The surface this nanobody covers is formed by helices and an adjoining loop of an archaeal core-binding (CB) domain-containing protein. All structures and effects on binding described here come from a model, and none has been measured.

Target sequence: MAEEERKPFVEKCEAILDEFYDYLVDEKSLSERTANSHYQVIHIFNEFLARQTDVGDYSEVTKGIANTYFKQWYRRKVWGGPNIDRISITLKKFFLFLKEKKGIHNKKVLEE

Starting nanobody: EVQLVESGGGLVQAGGSLRLSCVASGITVSTEYMAWYRQPPGNERDWVATIFSRFINYADSVKGRFTVSRDNAKNTLYLQMNSLEPEDTATYYCWDVFLDIWGQGTLVTVSS

A model of the two together, with the target as the first chain:
Amino acid sequence: MAEEERKPFVEKCEAILDEFYDYLVDEKSLSERTANSHYQVIHIFNEFLARQTDVGDYSEVTKGIANTYFKQWYRRKVWGGPNIDRISITLKKFFLFLKEKKGIHNKKVLEE
Amino acid sequence: EVQLVESGGGLVQAGGSLRLSCVASGITVSTEYMAWYRQPPGNERDWVATIFSRFINYADSVKGRFTVSRDNAKNTLYLQMNSLEPEDTATYYCWDVFLDIWGQGTLVTVSS
């Protein structure tokens, strides 16, 4: 995997994640503790996308990636982090934020 | 080549303290998802602690007694172990979660 080819995607994800945190605190009035929990999940998700998938934009994320592969990987690899039941809540909040604030649409991830 | 080398293990009496080190090469500790695990004699590896970005998490059995830290200038992860108990006896490993790379371990023996 060519790290140099993934660098623009990783840098974009980091910037968007910081905006997501500010959105949760400033617009949604979540406590910093709750917003940090969501931040941590998305931070891990972004690294998963960058290292474990070929995704180059959030619009390319499939239901299989978000709801199956990420959760299976998370359960196996992430210990002591946010509870796996909260992952779906965080992903929904994040993809709604992407739609509302960044103009990035992924209807498939938001559907049940 | 990515390498993780643990050190600082040894024999200590109950109630004592040790600081373990994990020196990394080929990666940057400050940006990696790192963990401490331990394997008691004749048992499976148990999770001890995880550090990723600003988030540090501990197993309930060590919370309040063990502290994870980093020295970015030395590219080193630390585990400060206080109030040691005989059940803390184990080989301690550091782990890079995303790369799935383990160190060779350092033995900690806590005597009564």

Residues are numbered sequentially along each chain, without antibody conventions. Initially, CDR2 lies against the target's helical stretch from N36 to E47, CDR1 reaches its R51, and CDR3 meets its R51, W73 and K77. Framework residues contact the target's loop at W79 and G80. Each mutant is built from, and compared with, the best design so far, called the reference.

## E32D

The binder is altered by E32D in CDR1, and its predicted grip is thereby loosened. The glutamate forms a salt bridge with target R51, whereas the mutant cannot be placed reliably. Aspartate keeps the charge but may be too short.

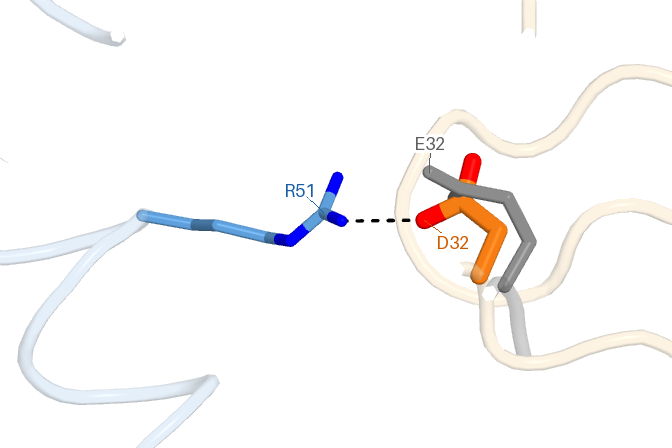
E32D beside target R51, with the old side chain gray, the new one orange and target residues blue. These views use one predicted model apiece and draw its polar contacts as dashes; the text counts only contacts that most of the models share.

## F55L

The CDR2 mutant F55L, modelled with the target, seems a much weaker binder. F55 rests against target N36, Y39 and Q40, and leucine yields no dependable pose. The smaller, branched side chain may cover this patch poorly.

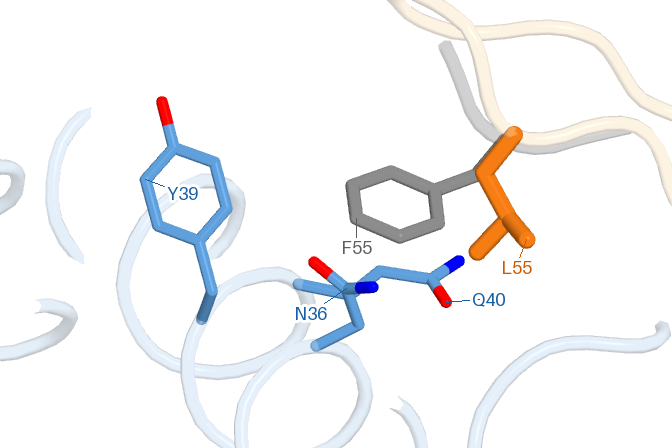
F55L laid onto the reference pose, with target N36, Y39 and Q40.

## S53G, F55R and I56T

With S53G, F55R and I56T in CDR2, the prediction is for better binding, and this mutant becomes the reference. Where serine only grazes target H43, G53 hydrogen-bonds to it through the backbone. R55 retains contact with target N36 and Y39, and also lies against Y21 and hydrogen-bonds to it, as suits a long side chain with a polar tip. T56 brushes target N36, whereas isoleucine has no stable partner.

The pose shifts: binder T28 and T31 meet target K7 and E11, while binder Y37 and W47 lose contacts with target W79. No single substitution can be credited.

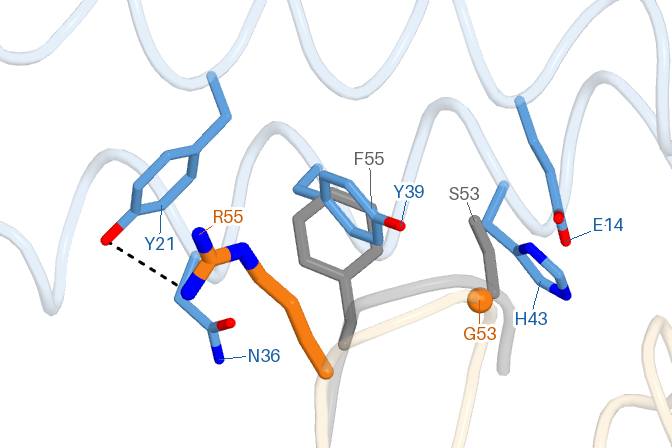
F55R and S53G near target Y21, N36, Y39 and H43, with the old binder laid onto the new pose.

## S30G, F52L and R54T

The binder receives S30G in CDR1 and F52L and R54T in CDR2, and its computed grip loosens sharply. No reliable complex emerges. S30 is marginal to the interface, but F52 lies across target N36, Y39, Q40 and H43, and R54 forms a salt bridge with target D18. Losing the ring or the charge could each be responsible.

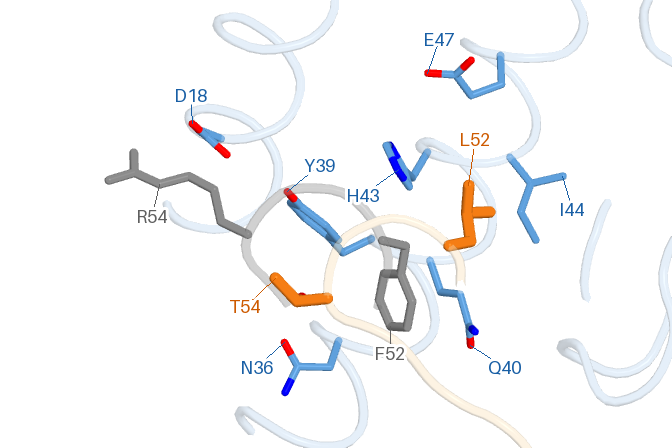
F52L and R54T with target D18, N36, Y39, Q40 and H43.

## T28D, R55S and V97I

Modelled in complex, the T28D, R55S and V97I mutant appears far weaker, with an uncertain placement. In the reference, T28 of CDR1 contacts target K7, and V97 of CDR3 only skims target K77 and W79. Serine probably cannot span R55's patch on target Y21, N36 and Y39, although its effect is not isolated.

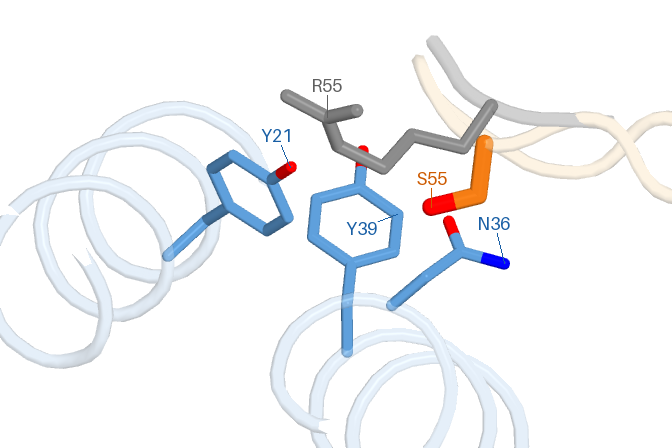
R55S laid onto the reference pose, with target Y21, N36 and Y39.

## E32Q

For E32Q, the prediction is much worse binding. E32 now forms salt bridges with target R6 and R51, despite lying near the like-charged E3. The neutral amide gives no trustworthy pose. Together with E32D, this suggests that both charge and reach matter.

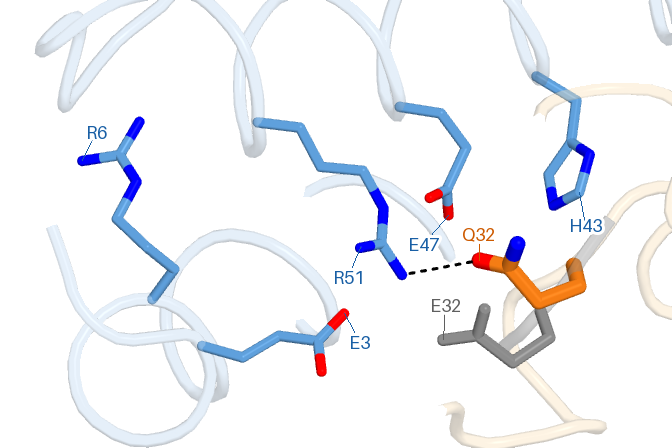
E32Q among target E3, R6, E47 and R51.

## L99D

CDR3 is altered by L99D, which tightens the predicted grip and is carried forward. Leucine merely rests against target R51, whereas aspartate forms a salt bridge with it, plausibly a better match for a positive side chain. Binder F98 also gains contact with target K77, and binder E32 is no longer near target E3.

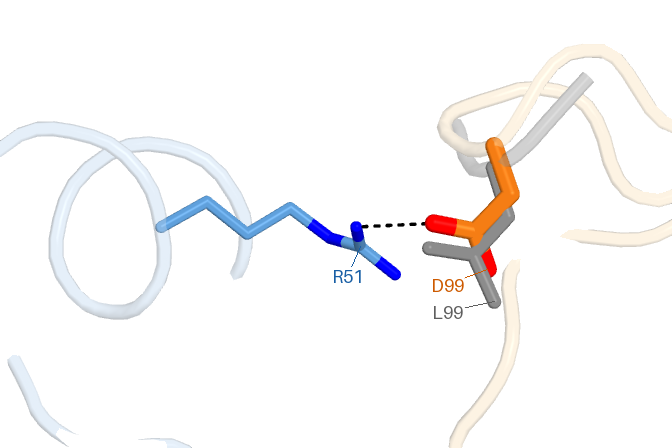
L99D beside target R51.

## R54S

The modelled R54S mutant seems a far weaker binder and has no well-defined pose. R54 pairs with target D18 and hydrogen-bonds through its backbone to Y39. Serine retains the backbone groups, so the missing long, positive side chain is the likelier cause.

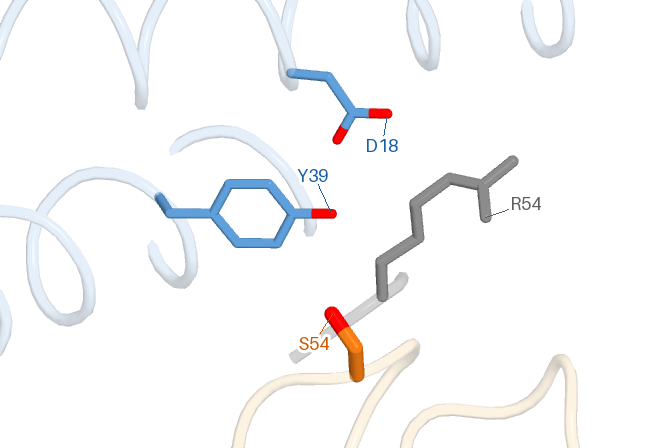
R54S with target D18 and Y39.

## F98P

F98P, in CDR3, is expected to bind much worse. F98 sits among target I44, E47, R51, W73, K77 and V78, where a ring can meet both hydrophobic groups and the stems of charged side chains. Proline, for which no secure pose is found, offers less surface and may distort the loop.

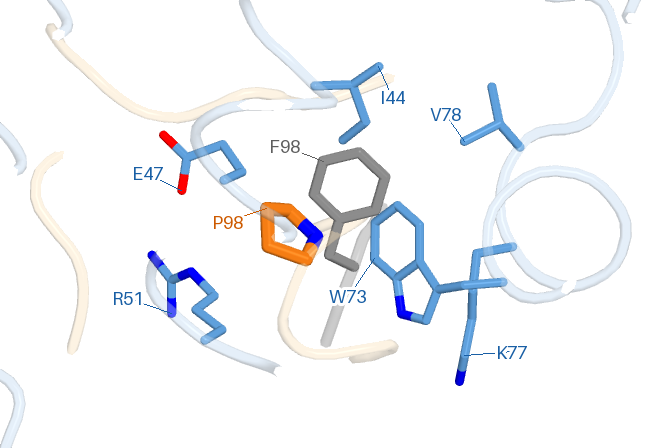
F98P with target I44, E47, R51, W73, K77 and V78.

## T50F

The binder is altered by T50F in CDR2; its computed grip tightens, and the mutant becomes the reference. Threonine has no lasting contact in the shifted pose, while phenylalanine lies against target W79 and G80, apparently filling unused space. Binder Y33 gains a hydrogen bond to the W79 backbone. The backbone of binder T56 now bonds to target N36, and binder N57 loses its bond to that residue.

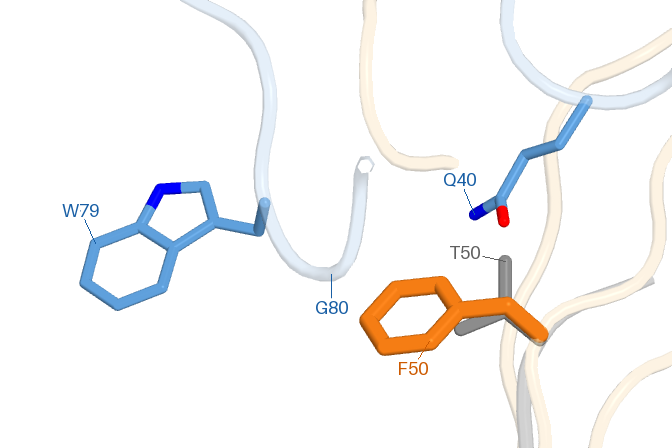
T50F with target Q40, W79 and G80.

## R55F

The R55F mutant, modelled with the target, appears far weaker and cannot be positioned with confidence. Phenylalanine cannot reproduce arginine's hydrogen bond to target Y21. It does occupy this position in the starting design, so the preference probably depends on the shifted pose and the other substitutions.

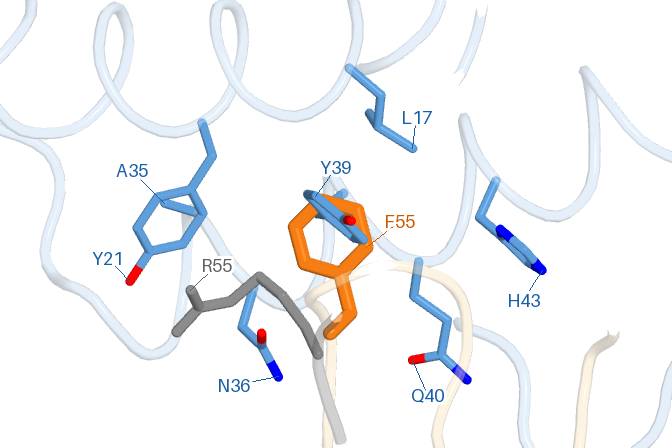
R55F laid onto the reference pose, near target Y21, N36 and Y39.

## Y33Q

The prediction for Y33Q, in CDR1, is much poorer binding, with no dependable pose. Y33 lies against target H43 and I44 and hydrogen-bonds to Q40 and the W79 backbone, linking helix and loop. Glutamine can form hydrogen bonds but presumably cannot replace the rigid ring.

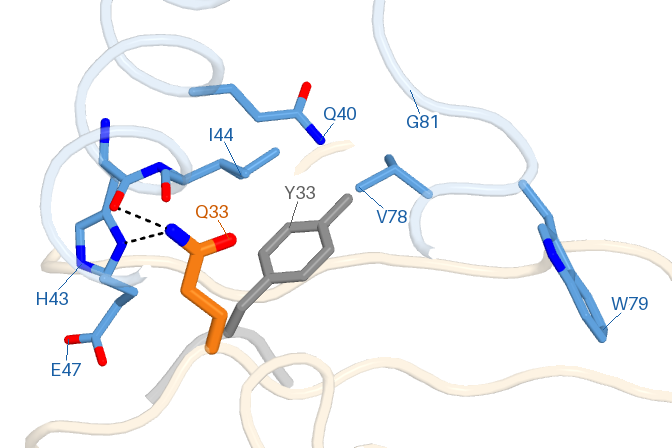
Y33Q with target Q40, H43, I44 and W79.

## R54Q

CDR2 is altered by R54Q, and the predicted grip loosens greatly, leaving the placement uncertain. Glutamine is longer than serine but likewise cannot form a salt bridge with target D18. This strengthens the inference that arginine's charge matters.

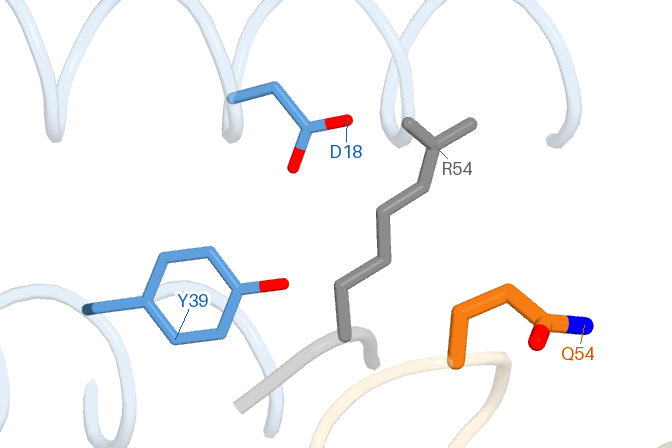
R54Q with target D18 and Y39.

## W95K

In the modelled complex, the CDR3 mutant W95K seems a much weaker binder. Tryptophan rests against target W79, whereas lysine hydrogen-bonds to the backbone of target K77, and the pose shifts. Binder Y37 gains contact with W79, but binder T31 leaves target V10 and binder E32 loses its salt bridge with R51. The new contacts apparently do not compensate.

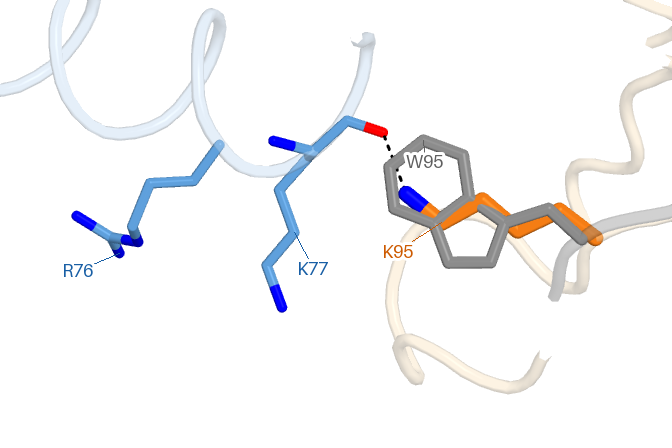
W95K near target R76 and K77, with the old binder laid onto the new pose.

## R54N, T56Y and D99W

With R54N, T56Y and D99W, binding is predicted to be far worse, and no credible pose results. The substitutions remove the charges that pair with target D18 and R51, and add bulk where the T56 backbone bonds to target N36. Their effects cannot be separated, though the outcome agrees with the other replacements of R54.

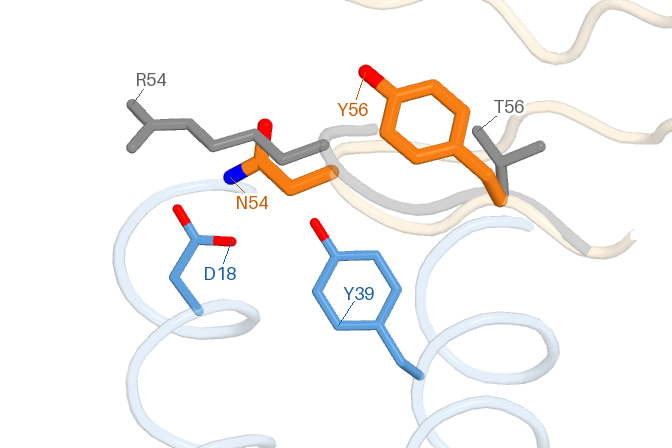
R54N and T56Y laid onto the reference pose, with target D18 and Y39.

## G53K

The binder is altered by G53K, and its computed grip is greatly loosened, with no settled pose. The G53 backbone hydrogen-bonds to target H43. A long lysine may crowd this close approach or disfavor the turn that glycine permits.

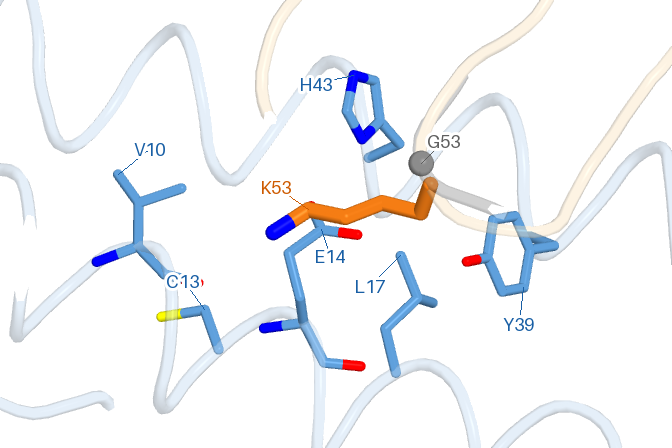
G53K laid onto the reference pose, near target E14, L17, Y39 and H43.

## What the target wants

The best design carries T50F, S53G, F55R, I56T and L99D. It is predicted to bind far better than the starting nanobody, with a confidently modelled interface.

Final sequence: EVQLVESGGGLVQAGGSLRLSCVASGITVSTEYMAWYRQPPGNERDWVAFIFGRRTNYADSVKGRFTVSRDNAKNTLYLQMNSLEPEDTATYYCWDVFDDIWGQGTLVTVSS

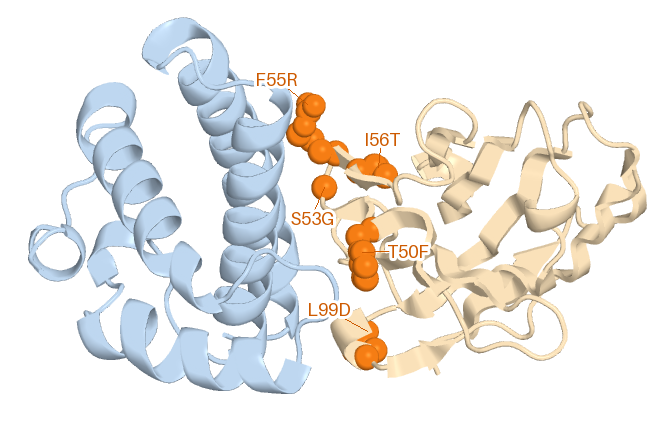
The final complex, with the target pale blue, the binder pale orange and side chains that differ from the start as orange spheres.

The predictions favor an aromatic center flanked by matched charges. Binder Y33 and F98 span the target's helical surface and loop, F50 and W95 lie against its W79, and F52 covers its N36 to H43 stretch, although F52 is never varied alone. Around these, the models prefer glutamate at binder position 32 and aspartate at 99 facing target R51, arginine at 54 facing target D18, and arginine at 55 reaching target Y21. Glycine at 53 appears to suit the close backbone approach to target H43.

The predictions argue against neutralizing these charges, shortening E32, replacing the tested rings with non-aromatic side chains or placing a large residue at 53. Even conservative substitutions can be costly, and a residue accommodated in one pose may not suit another.